A tryptophan set in a helix, among leucines, glycines and glutamates, is the most distinctive residue of this site on the DUF4242 domain-containing protein from Desulfuromonas.

Target sequence: MLASGWLSFKQDNVEDDMPTFVVERDLEGAGWLSAEQLEGIAHRACEIVDAMDHQVTWVESYVTENKFYCVYVAPDVAAVQEHAMRGELPISRVAEVFKKFGPEVDNA

Starting nanobody (VHH): QVQLQESGGGLVQAGGSLRLSCAASGHSLRRYATGWFRQAPGKEREFVGAIDQFDDSTSYADSVKDRFTISRDNAKNTVYLEMNNLKPEDTAVYYCAAIEKVAPELDSEEVYDYWGQGTQVTVSS

Here is the predicted structure of the unmutated complex.
């Protein structure tokens, strides 16, 4: 019986996960946002994810002086754009991530 | 671009209450911090209060702090200025203003990019 093979195959095929997107959002003065303001933005983003039945996953965001770089996992760019439209925080650029690399090999 | 229109002004007796509305079109006010300013006859325009778009925190001029309240109704795309215990010195044209960018001081009129036409409030003794 291949019961353990079934479980191993399922684990090994996590690489078939939905695409990842990096989304840029222009907001002049973004670097001045307080922790409370960022919490407000985060709560709204999460409410929209819930309203979309988790078709989109918001992974994390990086705040720079005048721009957000947001990481999403979604089935396609249209789902990312729908999330942005509902949040009324427009996207200036969106890019699908094809490869990820860096100094660490295993993040446990 | 956002377009703003104030309404709800009028004549009210001292001690009374009035609610002003700042209705927006073109863009959602959720994208903007909104400020209220007023200009009395013969005076410079002064800050009344503001609400930010991210956590809805509010700030007020000392002269109105315990009497005025700002709130936002995103479904109606409207910001309100609720004025209680009105005094003759509150007589002015009231303006709403909006800014999309993050600014450290919302009490400075020069940071706001969009302005309404104003609504007259007159408080009689």
């Amino acid at each position: 019986m291949l019961a353990s093979g079934w479980l191993s195959f399922k684990q090994d095929n996590v690489e078939d996960d939905m695409p990842t997107f990096v989304v840029e959002r222009d907001l002049e003065g973004a670097g001045w946002l307080s922790a409370e303001q960022l919490e407000g933005i985060a709560h709204r983003a999460c409410e929209i994810v819930d309203a979309m039945d988790h078709q989109v996953t918001w992974v994390e965001s990086y705040v720079t002086e005048n721009k957000f770089y947001c990481v999403y996992v979604a089935p396609d760019v249209a789902a990312v754009q729908e999330h942005a439209m509902r949040g009324e925080l427009p996207i200036s650029r969106v890019a699908e991530v094809f490869k990820k690399f860096g100094p660490e090999v295993d993040n446990a | 671009q956002v377009q703003l229109q104030e309404s709800g002004g009028g004549l009210v007796q001292a001690g009374g209450s009035l609610r002003l509305s700042c209705a927006a079109s073109g863009h959602s006010l959720r994208r903007y911090a909104t400020g209220w300013f007023r200009q009395a006859p013969g005076k410079e325009r002064e800050f009344v209060g503001a609400i930010d778009q991210f956590d809805d925190s509010t700030s007020y001029a000392d002269s109105v702090k315990d009497r005025f309240t700002i709130s936002r109704d995103n479904a109606k795309n409207t910001v309100y200025l609720e004025m209680n215990n009105l005094k003759p010195e509150d007589t002015a044209v009231y303006y709403c203003a909006a800014i999309e960018k993050v600014a450290p001081e919302l009490d400075s009129e020069e940071v706001y990019d969009y302005w309404g036409q104003g609504t007259q409030v007159t408080v009689s003794s």

Residues are numbered sequentially along each chain, and all mutations are in the binder. The structures and binding effects here are computed and would need testing by experiment.

## Design 1

Does E100→R in CDR3 improve binding, or is it a liability?

Result: It is a predicted liability. Binder E100 only grazes target L27, and the arginine variant cannot be placed reliably. So faint a contact does not explain the cost of reversing the charge.

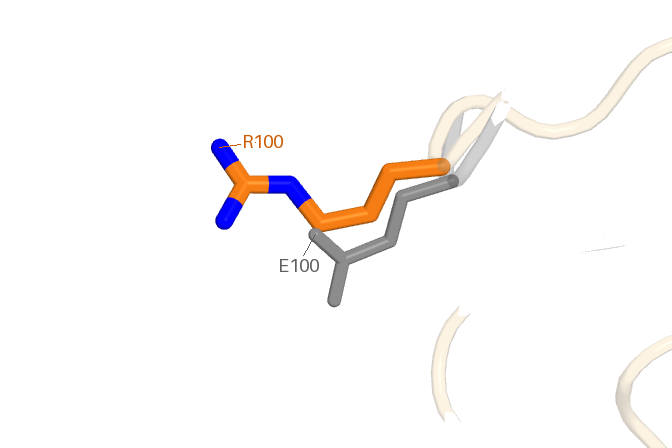
E100→R, with the old side chain gray and the new one orange; target residues, blue in close-ups, are too distant to appear here. In every panel, a dashed line is a polar contact in that particular model; the text goes by what most predictions agree on, which may be fewer bonds.

## Design 2

Does F54→Y/V102→A give better affinity than the running best has?

Result: No, poorer predicted affinity. F54 in CDR2 rests against target L27, L33, Q37 and I41, while V102 in CDR3 meets target L27, G29, W32 and L33. The variant's pose is uncertain. Either the added hydroxyl or the smaller alanine could disturb this largely hydrophobic cluster.

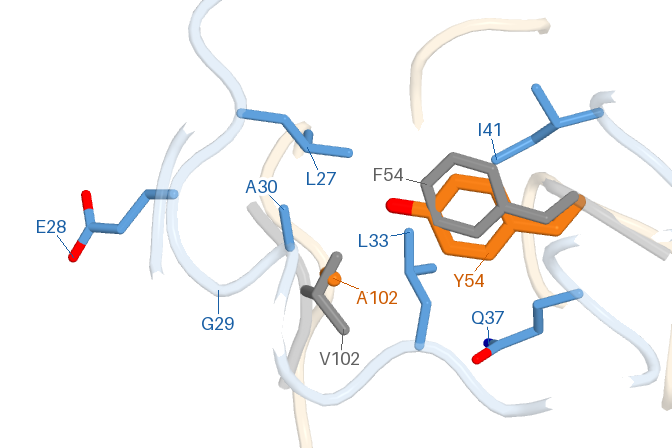
F54→Y/V102→A, overlaid on the earlier pose near target L27, G29, L33, Q37 and I41.

## Design 3

What verdict would you give R31→Y in CDR1?

Result: Unfavourable; predicted binding goes down. Binder R31 lies against target E88, and the tyrosine variant has no clear placement. Losing a positive charge beside that glutamate may be costly in this background.

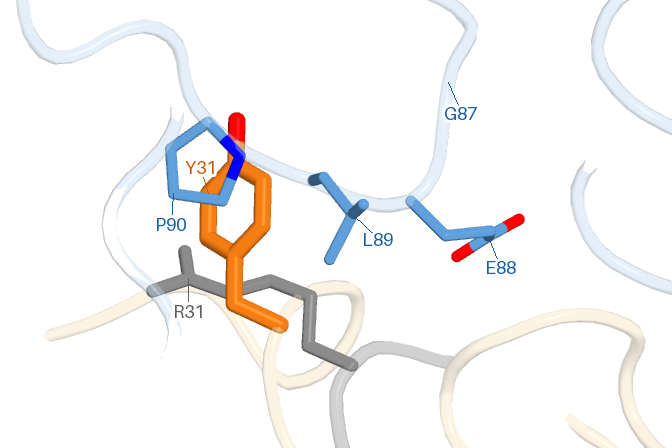
R31→Y beside target G87, E88, L89 and P90.

## Design 4

Does F54→L help binding, or hinder it?

Result: It hinders modelled binding, and the pose is unresolved. Leucine is still hydrophobic, but may cover target L27, L33 and I41 less well than the broad phenyl ring.

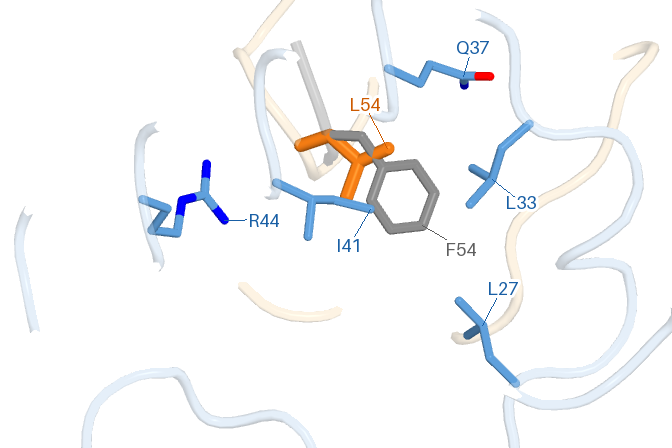
F54→L among target L27, L33, Q37, I41 and R44.

## Design 5

Does Q53→A in CDR2 raise affinity above that of the running best?

Result: No, computed affinity is poorer. Binder Q53 has no consistent target contact and the variant has no dependable pose, so contacts leave this loss unexplained.

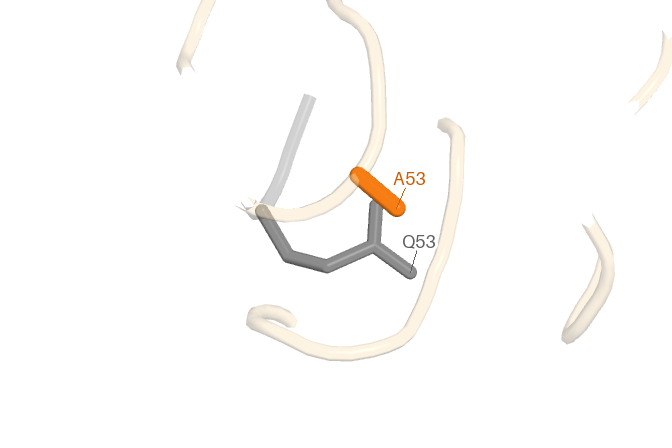
Q53→A, with no target residue near enough to draw.

## Design 6

How would you judge R31→Y/D55→E for binding?

Result: Unfavourable; binding is expected to fall. Binder R31 touches target E88, and D55 in CDR2 touches target E36 and Q37. The new contacts are uncertain, but lengthening the acid does not rescue the tyrosine mutation.

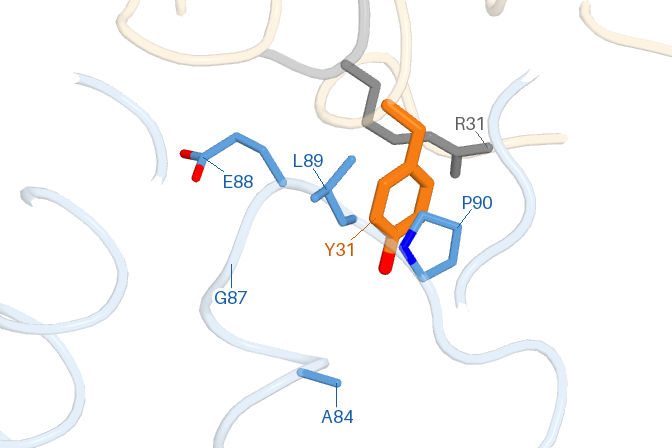
The R31→Y mutation near target A84, G87, E88, L89 and P90.

## Design 7

Does F54→Y alone improve binding, or is it a liability?

Result: It is a predicted liability, even with binder V102 intact. No trustworthy pose emerges, but a hydroxyl may be hard to accommodate against target L27, L33 and I41.

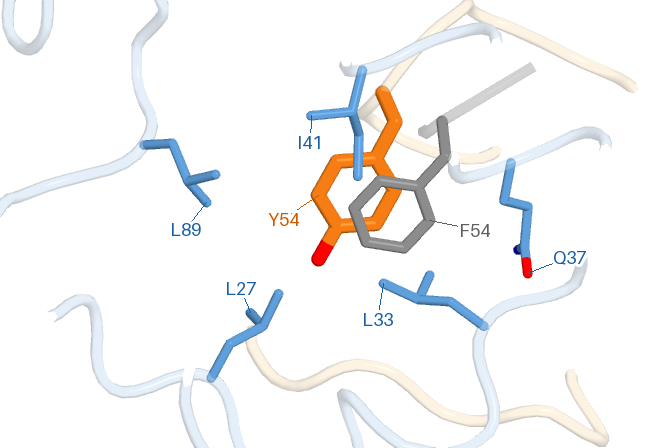
F54→Y among target L27, L33, Q37, I41 and L89.

## Design 8

Does R31→H give better affinity than the running best has?

Result: No, poorer modelled affinity, with the binder's placement in doubt. Histidine is shorter than arginine and mostly neutral, so it may be a weaker partner for target E88.

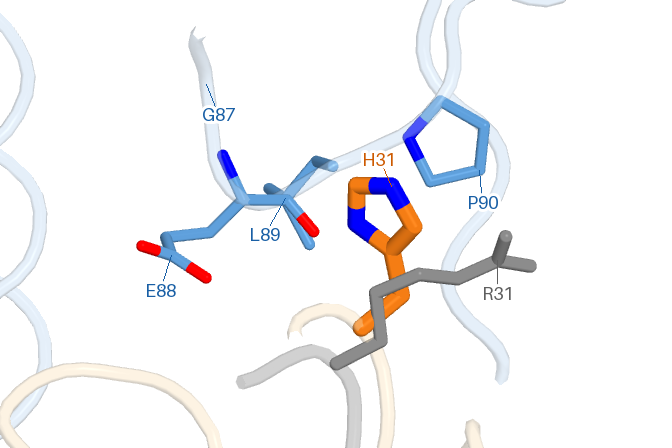
R31→H beside target G87, E88, L89 and P90.

## Design 9

What is your verdict on R30→L/D55→Y?

Result: Unfavourable; computed binding drops. R30 in CDR1 sits against the like charge of target R44, which leucine should relieve, while tyrosine adds bulk where binder D55 meets target E36 and Q37. With two mutations and no settled pose, neither can be singled out.

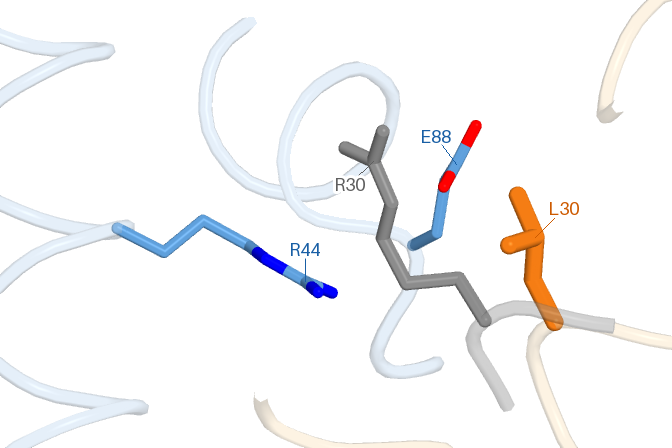
The R30→L mutation near target R44 and E88.

## Design 10

Does R31→Y/D52→Q improve binding, or is it a liability?

Result: It improves predicted binding and becomes the running best. Where binder R31 touches only target E88, Y31 lies along target G87, E88 and L89 and hydrogen-bonds to the G87 backbone. In CDR2, Q52 keeps the hydrogen bond that D52 makes to target Q37, and the backbone of binder Q53 gains one to the same residue.

Since R31→Y alone fares worse, the longer, neutral glutamine may let the loops settle in a way that suits the tyrosine. The effect of D52→Q alone is unknown.

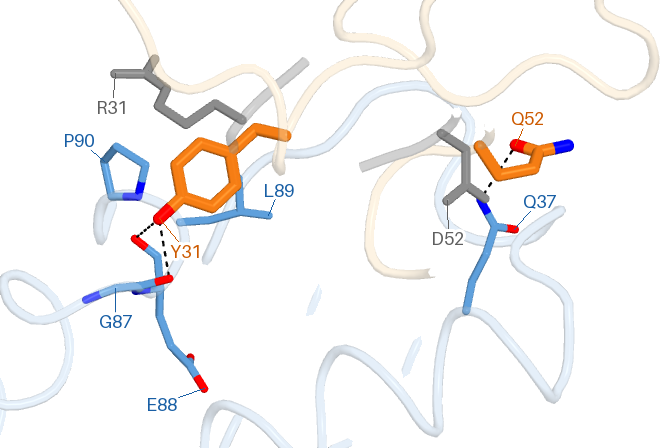
R31→Y/D52→Q with target Q37, G87, E88, L89 and P90.

## Design 11

Does Q53→Y/K101→N beat the running best for affinity?

Result: No, predicted affinity is far poorer. In the running best, the binder's Q53 backbone bonds to target Q37, and K101 in CDR3 leans on target E28. The variant cannot be positioned with confidence. Added bulk in CDR2, the lost positive charge, or both could be responsible.

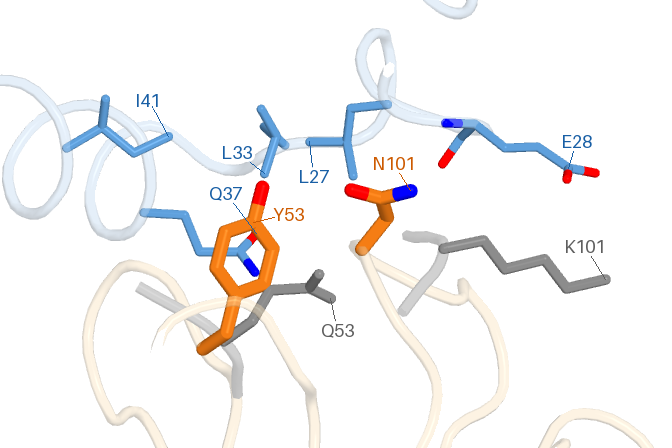
Q53→Y/K101→N, overlaid on the earlier pose near target L27, E28, L33, Q37 and I41.

## Design 12

What verdict would you give Q53→A with binder Y31 and Q52 in place?

Result: Unfavourable; modelled binding falls sharply, leaving no reliable pose. Binder Q53 bonds to target Q37 through its backbone, which alanine also has, so the side chain may matter indirectly, perhaps by shaping CDR2.

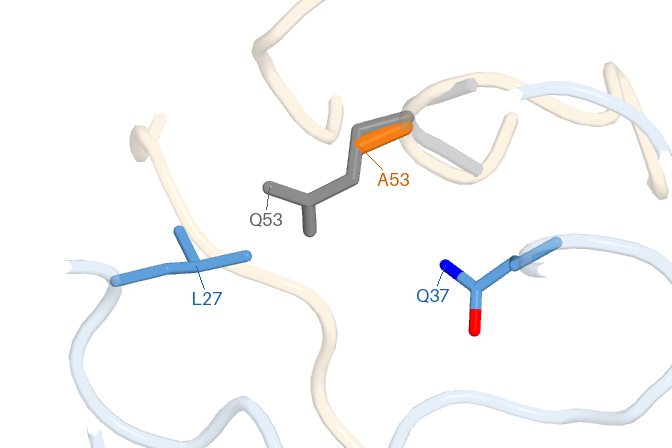
Q53→A, overlaid on the earlier pose near target L27 and Q37.

## Design 13

Does F54→T help binding, or hinder it?

Result: It greatly hinders computed binding. Binder F54 now spans target L27, L33, Q37, I41 and L89. The variant's contacts are unclear, but small, polar threonine probably cannot fill the ring's place.

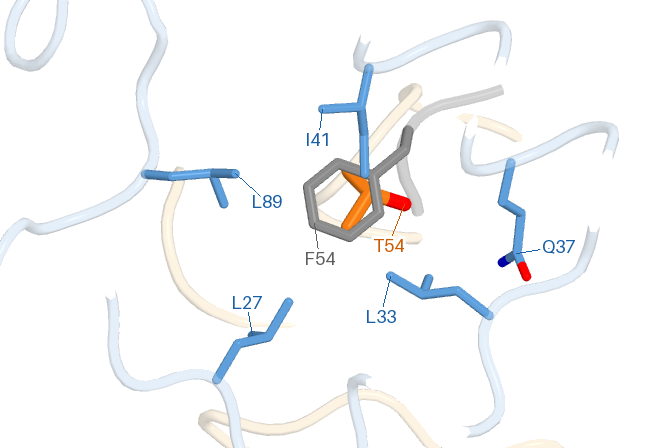
F54→T among target L27, L33, Q37, I41 and L89.

## Design 14

Does R30→F give better affinity than the running best has?

Result: Yes, better predicted affinity, and the mutation is kept. Binder R30 hydrogen-bonds to the backbone of target G40 but brings its positive charge close to target R44. F30 gives up that bond and rests against both residues, while binder Y31 gains a hydrogen bond to target R44. Removing the repulsion while preserving packing plausibly explains the gain.

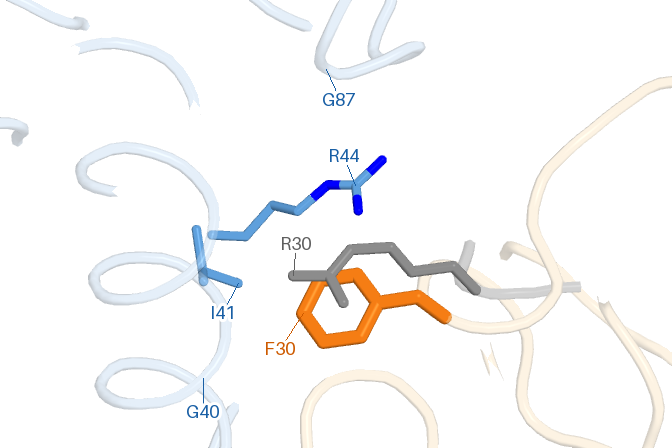
R30→F beside target G40, I41, R44 and G87.

## Design 15

How would you judge Q53→A now that the binder carries F30?

Result: Unfavourable; expected binding goes down. Alanine keeps the backbone bond to target Q37, but binder Y31 loses its bond to target R44 and binder P104 loses contact with target W32. This suggests that the glutamine helps position the other loops.

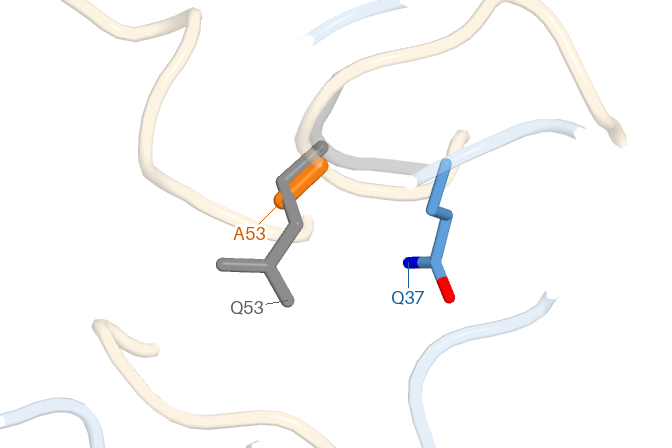
Q53→A beside target Q37.

## Design 16

Does D55→E improve binding, or is it a liability?

Result: It improves modelled binding and joins the running best. Binder E55 touches target E36 and Q37 just as D55 does, so the contacts do not explain the gain. The longer side chain might let its charge sit farther from that of target E36.

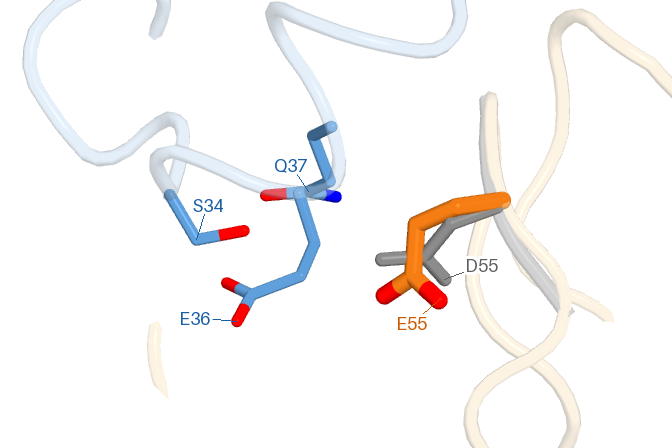
D55→E beside target S34, E36 and Q37.

## Design 17

Does Q53→A/I99→T raise affinity above that of the running best?

Result: No, computed affinity is poorer. Binder A53 retains the backbone bond to target Q37, and neither isoleucine nor threonine at CDR3 position 99 consistently touches the target. The loss fits the earlier Q53→A designs, though the contacts show no cause and I99→T may contribute.

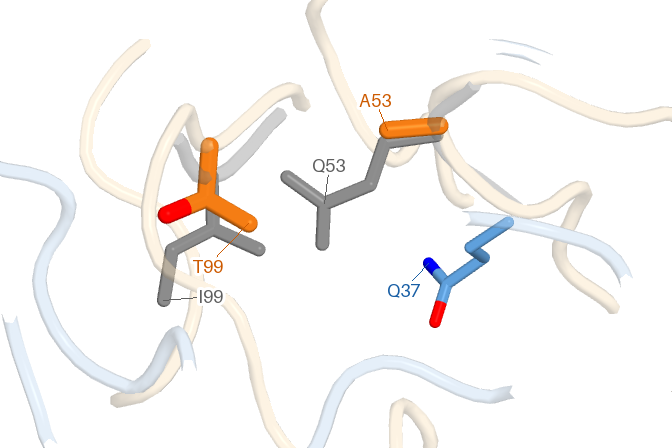
Q53→A/I99→T with target Q37.

## What does this target want from a binder?

The best design overall carries R30→F/R31→Y/D52→Q/D55→E. It is predicted to bind far better than the starting nanobody, with moderate confidence in the modelled interface.

Final sequence: QVQLQESGGGLVQAGGSLRLSCAASGHSLFYYATGWFRQAPGKEREFVGAIQQFEDSTSYADSVKDRFTISRDNAKNTVYLEMNNLKPEDTAVYYCAAIEKVAPELDSEEVYDYWGQGTQVTVSS

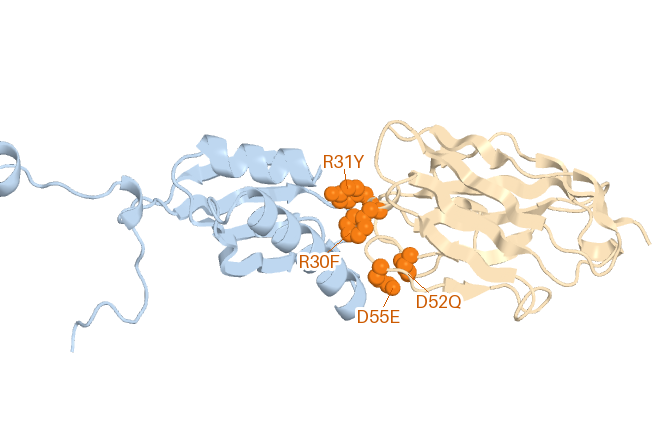
The final complex, with the target pale blue, the binder pale orange and the side chains that differ from the start as orange spheres.

The predictions favour hydrophobic cover for target L27, W32, L33 and I41, supplied by binder F54, V102 and P104. Position 54 does best with phenylalanine; tyrosine, leucine and threonine all fall short. Target E28 pairs backbone to backbone with binder V102 and also touches binder K101, though neither binder residue is tested alone.

In CDR1, they favour aromatic residues: binder F30 against target R44, and binder Y31 along the target's G87–L89 stretch, where binder H27 also bonds to the backbone. The tyrosine appears in an improved design only alongside binder Q52. Around target Q37, the preferred CDR2 has glutamines at 52 and 53 and glutamate at 55.

The predictions argue against a positive charge facing target R44, arginine at binder position 100, and alanine at binder position 53, even though that position bonds to the target only through its backbone.